# A minibinder against a deer UPAR/Ly6 domain-containing protein

An arginine stands beside a largely hydrophobic stretch of beta strands on the target, a UPAR/Ly6 domain-containing protein from Cervidae. A 93-residue minibinder is modelled against this site. All structures and binding outcomes here are computational estimates, and none has been measured.

Target sequence: MILLPIVLMTLECFQCYRVNASGVCESRGGTCQTKENQQCFLRKIYEGGKLSYGHQGCSQLCIPMKLFNLNITVEYKCCQDSPLCNKF

Starting binder: QKKKKKLIIKILQEIQKLKGNRDEILKEVKKTAKKILPHYKKLKKKKNEEEEEEEEKEEEEILKLIMEIVEEFIKLQLKRGKKSKQTIQVEFE

A model of the two together, with the target as the first chain:
């Protein structure tokens, strides 16, 4: 069995503009394929310490970080190690 | 990656001084980012056109990320009301 190198060079990620606190995509959900130098991203937004909503997709510039402002926390996560690794 | 993180911190520090409505804030963020990003370039020797094109792409990616961050916080702050002087703190990793 021979795998094509191109298949191994791309990664499938969840794609959702708005994921609610229960992990359900409120927009039209689906997937995206990473392009050159892209990773899967996951962005979680917390209000008052509670998860409020998030975003999933493919991104060329993904940097793991947390941003804090008053009672708001925005968490950026990045992964490229497995298909659909940006699970909410 | 260390240089990109430094640029992001610097831009975020400068945008914390911004006031106004959404459009005014986004316009000033874009102006501030464009001012800071070229200073990063001035520390390098002259490059060929291919390297300049790649650096322009990188700057566009950083600008896009910054605009997404600001947009997220503007949406959240408008929901809660206006006129909050707040510091955005960044923790990497």
């Amino acid at each position: 069995m021979i795998l094509l190198p191109i298949v191994l060079m791309t990664l499938e990620c969840f794609q959702c503009y708005r994921v609610n606190a229960s992990g359900v995509c409120e927009s039209r959900g689906g997937t995206c394929q990473t392009k050159e130098n892209q990773q899967c991203f996951l962005r979680k937004i917390y209000e008052g310490g509670k998860l409020s909503y998030g975003h999933q997709g493919c991104s060329q510039l993904c940097i793991p970080m947390k941003l804090f402002n008053l009672n708001i926390t925005v968490e950026y996560k990045c992964c490229q190690d497995s298909p659909l690794c940006n699970k909410f | 990656q260390k240089k990109k993180k430094k640029l992001i911190i610097k831009i975020l520090q400068e945008i914390q001084k911004l006031k106004g409505n959404r459009d005014e804030i986004l316009k000033e963020v874009k102006k501030t980012a464009k001012k800071i990003l070229p200073h990063y370039k001035k520390l390098k020797k002259k490059k060929n056109e291919e390297e300049e094109e790649e650096e322009e792409k990188e700057e566009e990616e950083i600008l896009k990320l910054i605009m997404e961050i600001v947009e997220e916080f503007i949406k959240l702050q408008l929901k809660r009301g206006k006129k909050s002087k707040q510091t955005i703190q960044v923790e990497f990793e």

Edited positions always belong to the binder, while named residues belong to the target unless assigned to the binder. Initially, the binder's third helix runs from L61 past the arginine, R43, to I72, and its terminal strand pairs with the backbone of K66 and F68. Each design adds script-chosen edits to the incumbent, the best design so far, and the edits carry forward only if it replaces that incumbent.

## The R43 region and the strand edge

The first design changes E to R at position 68, Q to H at position 86 and E to V at position 93. The old residues respectively form a salt bridge with R43, brush N69 and L70, and bond to the backbone of P64. Predicted binding weakens. Valine keeps the backbone bond and adds packing, but the new arginine lies near R43, suggesting charge repulsion.

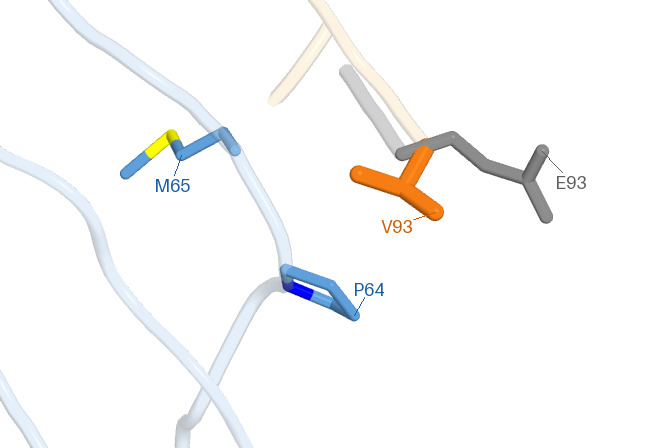
E to V at position 93 beside P64 and M65, with the old side chain gray, the new one orange and target residues blue. Throughout, dashed lines are the polar contacts of just the one model drawn; the discussion ignores those that don't recur across predictions.

Next come E to D at position 68, I to L at position 69 and Q to G at position 89, where the original side chains meet R43, the L67 and Y76 pair, and F68. This design is less likely to bind, by the model. Aspartate and leucine scarcely reach their partners, and glycine keeps only the backbone bond to F68, so any of these losses could contribute.

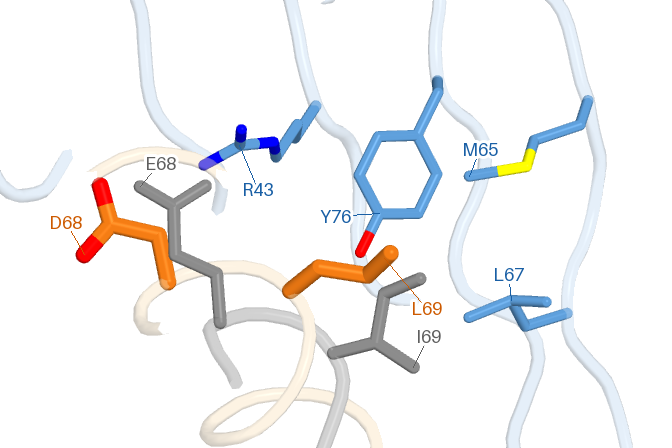
I to L at position 69 and E to D at position 68, with R43, M65, L67 and Y76.

E to D at position 61 alters a contact with Q60 and L61, while E to V at positions 68 and 93 alters the partners of R43 and P64. The model again expects weaker binding. Position 68 loses its salt bridge to R43, as does binder E72, plausibly leaving that charge poorly compensated.

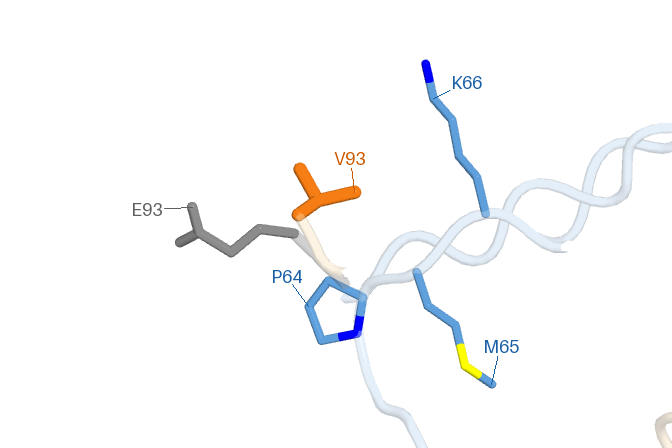
E to V at position 93, with P64, M65 and K66.

Another design combines L to P at position 65, E to K at position 91 and E to W at position 93. The leucine rests against L61, M65 and Y76, and the glutamates make backbone bonds to K66 and P64. Binding becomes far less likely, by the model. No reliable complex emerges, though proline's tendency to break helices is a plausible cause.

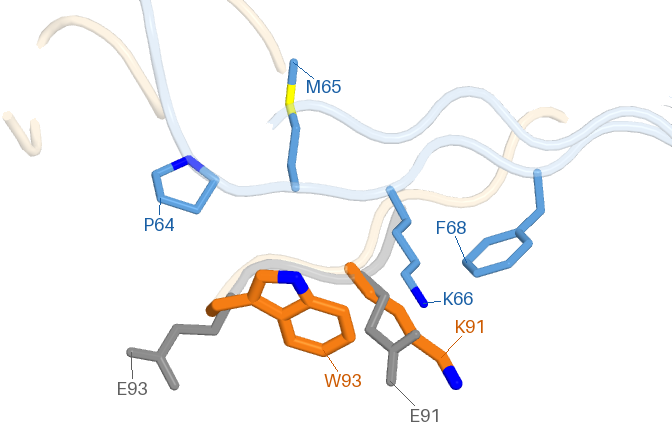
E to W at position 93 and E to K at position 91, with P64, M65, K66 and F68.

Binder E72 pairs with R43, touches I45 and hydrogen bonds to Y53 and H55. E to Q at position 72 comes with E to L at position 61, beside Q60 and L61, and E to T at position 91, beside K66 and F68. Predicted binding is much weaker, and the binder cannot be placed with confidence. Removing the charge near R43 may matter, but that edit is not isolated.

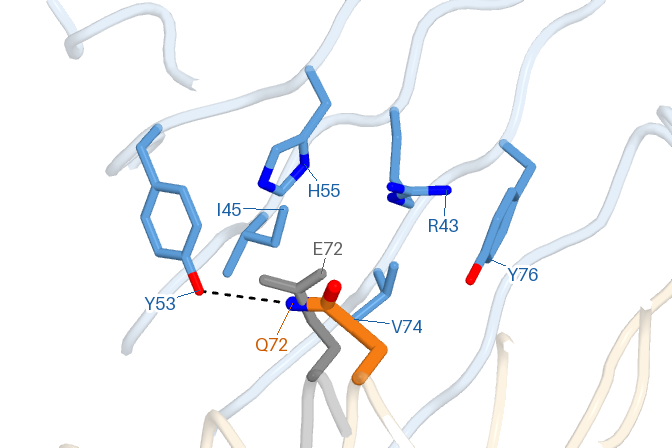
E to Q at position 72, with R43, I45, Y53 and H55.

## The third helix, from L61 to I72

The next edits are L to F at position 65, K to R at position 79 and Q to N at position 89. The leucine touches L61, M65 and Y76, the lysine has no lasting partner, and the glutamine lies on F68. The design is predicted to bind more tightly and becomes the incumbent. Phenylalanine rests on L61, arginine forms a salt bridge with E47, and asparagine adds a hydrogen bond to the F68 backbone. The new polar links may secure both helix and strand.

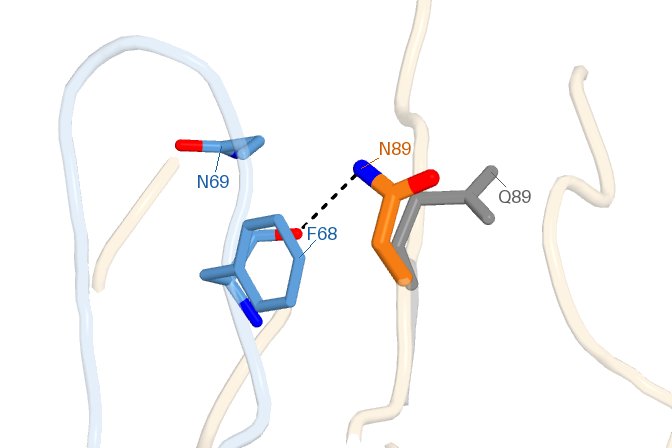
Q to N at position 89, with F68 and N69.

On this incumbent, F to P at position 65 replaces the ring against L61. With it come K to Q at position 83, which lacks a stable contact, and I to A at position 88, which grazes F68. Computed binding falls sharply. Proline still touches L61, but the binder shifts and its K5 loses hydrogen bonds to Q39 and C62, consistent with a disturbed helix altering the fit.

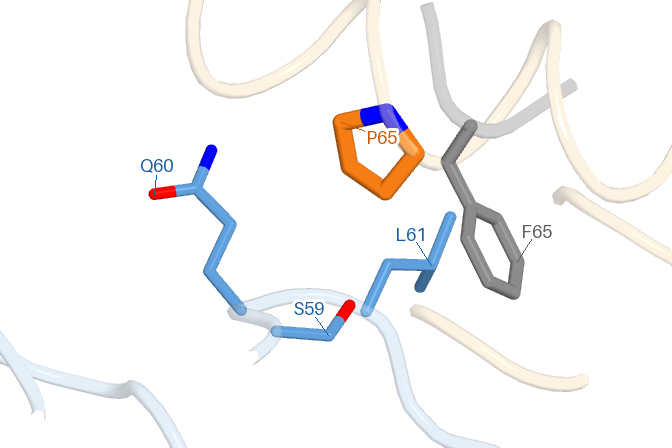
F to P at position 65 near S59, Q60 and L61, with the old binder overlaid on the new pose.

Binder F73 nestles among L67, F68, N69, I72 and V74. F to L at position 73 joins I to M at position 69, a contact with L67, and R to Q at position 80, a contact with E47 and I72. The model rates binding less likely. Methionine gains M65 and Y76, but leucine retains only F68 and I72, and glutamine only I72. The smaller side chain at 73 probably underfills its site.

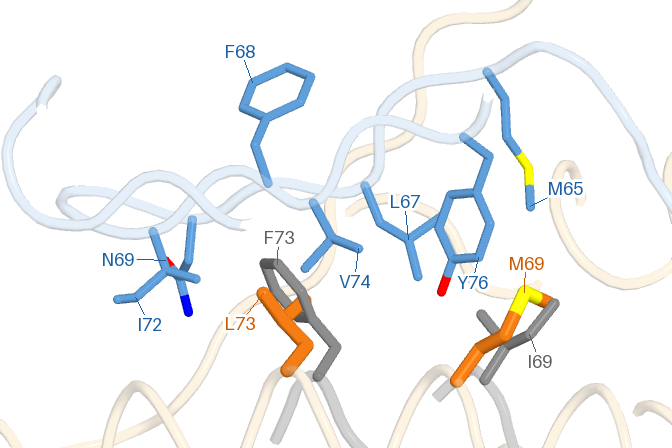
F to L at position 73 and I to M at position 69, with M65, L67, F68, I72 and Y76.

F to Q at position 73 replaces the same ring, alongside K to L at position 4 and F to L at position 65, both contacts with L61. This design is predicted to bind more weakly. Both leucines reach L61, whereas glutamine keeps just a hydrogen bond to N69, seemingly a poor exchange for broad nonpolar packing.

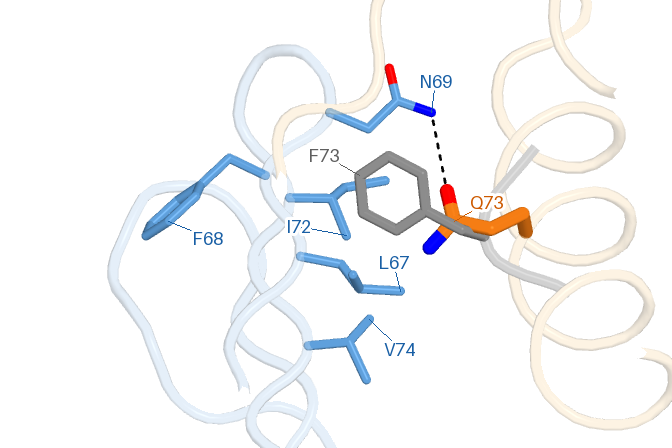
F to Q at position 73, among L67, F68, N69, I72 and V74.

L to N at position 76 changes a residue lying against I45, Y53 and I72. It accompanies K to S at position 5, which bonds to Q39 and C62, and E to F at position 91, which pairs with K66. Expected binding declines. Asparagine retains only I72, serine lacks the lysine's bonds, and the backbone at 91 pairs with F68 instead, so the cost may be shared.

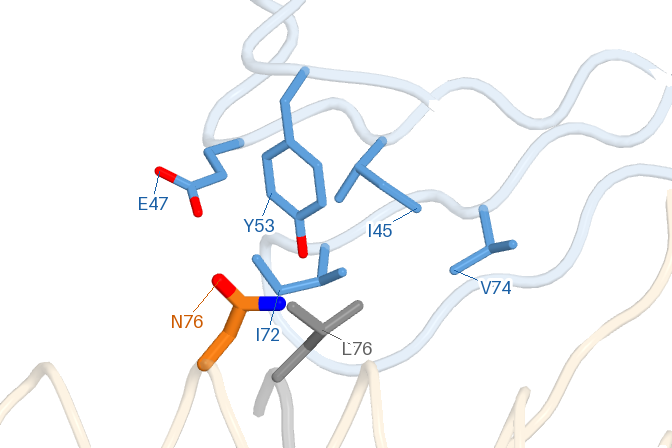
L to N at position 76, with I45, Y53 and I72.

## The binder's termini and the surface around F68

The following design makes Q to N at position 1, K to N at position 2 and N to S at position 89. The glutamine touches N37, the lysine has no regular partner, and the asparagine bonds to F68. Binding is less likely, by the model. Serine preserves strand pairing but lacks the extra bond to the F68 backbone, a possible cause alongside lost contacts with N37, Q39 and C62.

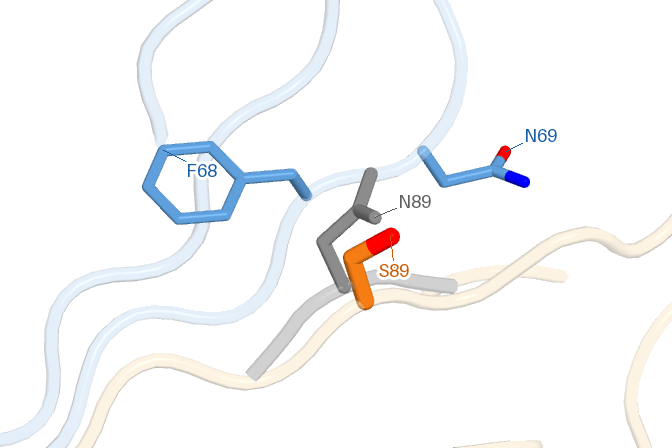
N to S at position 89, with F68 and N69.

E to I at position 61, currently without a stable contact, is combined with R to F at position 80 and F to Y at position 92. The arginine lies against E47 and I72, and the old phenylalanine against I63 and M65. A large drop in predicted binding follows. Isoleucine gains Q60 and L61, but position 80 loses E47 and tyrosine merely skims K66. Its hydroxyl may be unwelcome on the nonpolar patch.

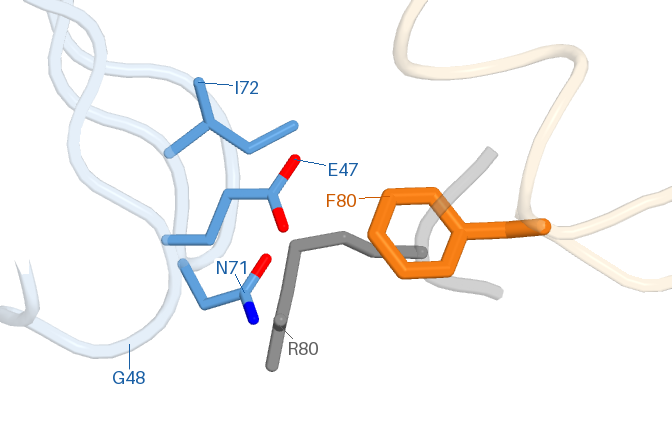
R to F at position 80, with E47, G48, N71 and I72.

I to M at position 8 and F to M at position 65 alter two contacts with L61, the first also reaching I63, while E to Q at position 91 alters the partner of K66. Predicted binding is essentially unchanged, and the incumbent stays. All these contacts persist, presumably because methionine supplies similar nonpolar surface and strand pairing relies on the backbone.

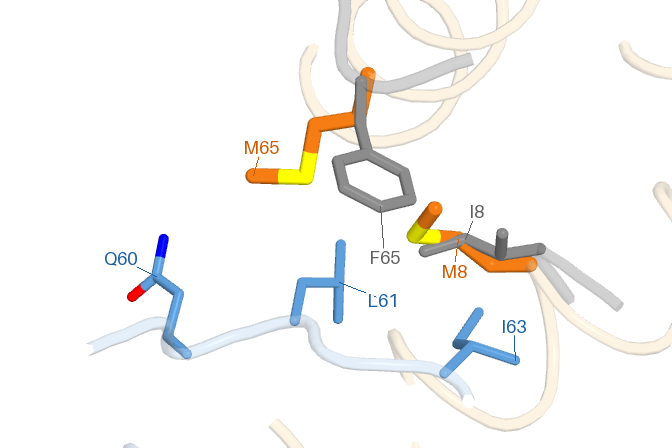
I to M at position 8 and F to M at position 65, with Q60, L61 and I63.

F to Y at position 73 adds a hydroxyl to the ring among L67, I72 and V74. Its companions are L to M at position 12, against M65, and N to S at position 89, against F68. The model finds binding far less likely and yields no trustworthy arrangement. Burying the hydroxyl could be costly, although serine at 89 has also appeared in an earlier losing design.

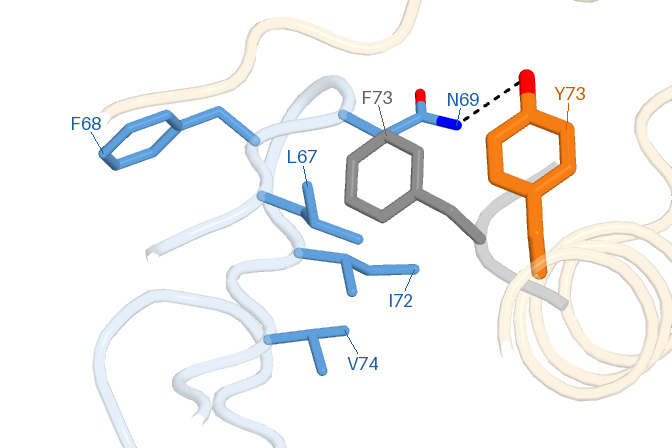
F to Y at position 73, among L67, F68, N69, I72 and V74.

## The helix face over Y76 and E47

Next, Q to S at position 1, E to M at position 61 and I to N at position 69 replace a contact with N37, an unengaged residue and a contact with L67. Modelled binding tightens, making this the incumbent. Serine keeps N37, methionine covers Q60 and L61, and asparagine hydrogen bonds to Y76. A tyrosine offers a polar group as well as a ring, which may explain why an amide suits this spot.

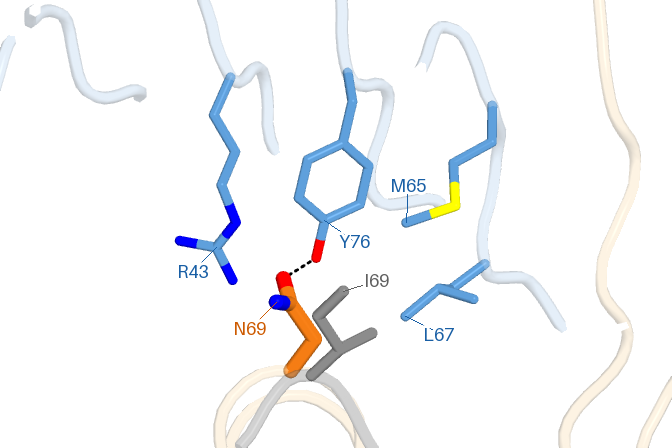
I to N at position 69, with R43, M65, L67 and Y76.

From there, the edits are K to L at position 4, R to A at position 80 and N to L at position 89. The old residues meet L61, the N71 and I72 pair, and F68. The design is predicted to bind far more weakly. Position 4 moves to I63, alanine only brushes L70, and position 89 loses its extra hydrogen bond. Binder F73 also loses F68, N69 and I72, suggesting that this whole end loosens.

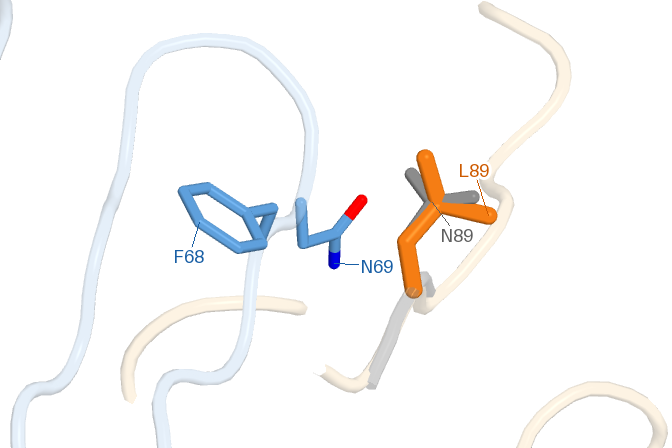
N to L at position 89, with F68 and N69.

L to A at position 76 trims a side chain touching I45 and I72. It comes with E to D at position 68 and L to F at position 78, neither now in regular contact. This design is more likely to bind, by the model, and becomes the incumbent. Alanine meets E47 and I72, aspartate grazes R43, and phenylalanine stays unengaged. Binder E72 and R79 gain packing against Y53, perhaps because alanine leaves them room.

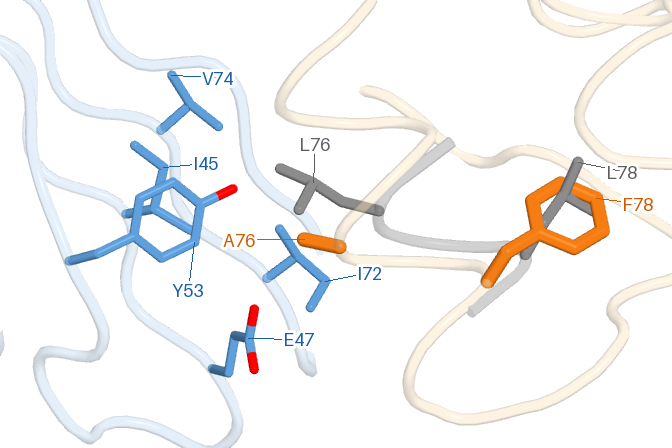
L to A at position 76 and L to F at position 78, with I45, E47, Y53 and I72.

I to M at position 8 changes a faint contact with I63, while K to Y at position 41 and G to Q at position 81 change residues without lasting target partners. Predicted binding weakens. Methionine gains packing on L61 and I63, while binder K4, L12 and A76 lose I63, L67 and E47, respectively. These mixed changes do not clearly explain the outcome.

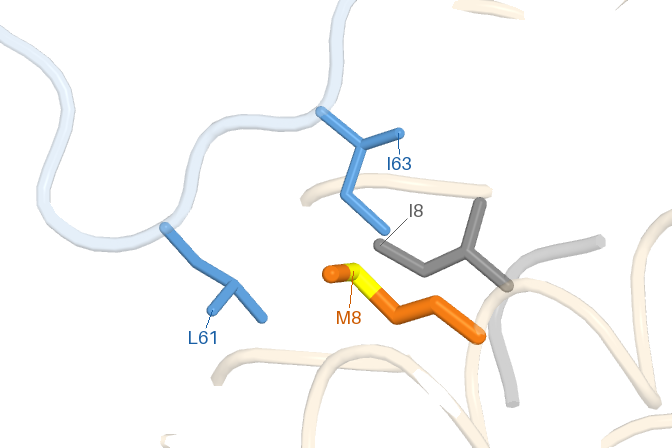
I to M at position 8 near L61 and I63, with the old binder overlaid on the new pose.

## The interface as a whole

The best design is the one that introduces alanine at position 76, and it is predicted to bind far more tightly than the start, with a confidently modelled interface. It carries binder F65, R79 and N89, then S1, M61 and N69, and finally D68, A76 and F78.

Final binder: SKKKKKLIIKILQEIQKLKGNRDEILKEVKKTAKKILPHYKKLKKKKNEEEEEEEEKEEEMILKFIMDNVEEFIKAQFRRGKKSKQTINVEFE

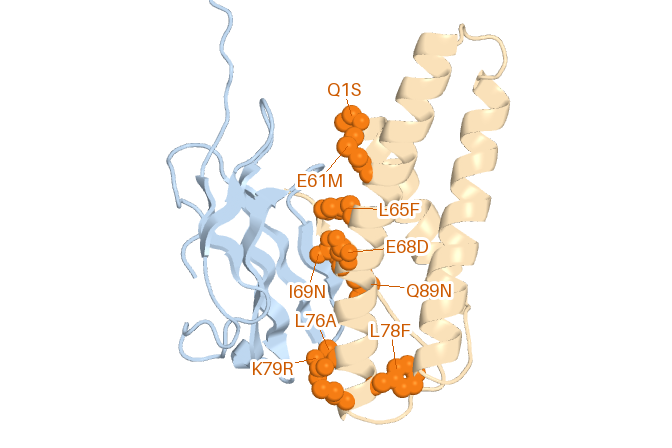
The final complex, with the target pale blue, the binder pale orange and side chains that differ from the start as orange spheres.

Because edits come in groups, preferences at single positions remain inferences. The predictions favor a helix covering the hydrophobic surface, with phenylalanine at position 73 among L67, I72 and V74, and nonpolar side chains over L61: methionine at 61 and phenylalanine or methionine at 65. Beside it they favor a paired strand, with asparagine at 89 bonding to the F68 backbone and phenylalanine at 92 covering I63 and M65.

Around this core, the favored residues are asparagine at 69 near Y76 and R43, glutamate at 72 against Y53 and H55, and arginines at 79 and 80 for E47 and I72. Alanine suffices at 76, and the initial salt bridge from 68 is dispensable in the final setting.

The predictions disfavor designs with proline at 65, positive charge at 68, glutamine at 72, a smaller or more polar residue at 73, or tyrosine at 92, as well as those that give up the arginine at 80 or the asparagine at 89.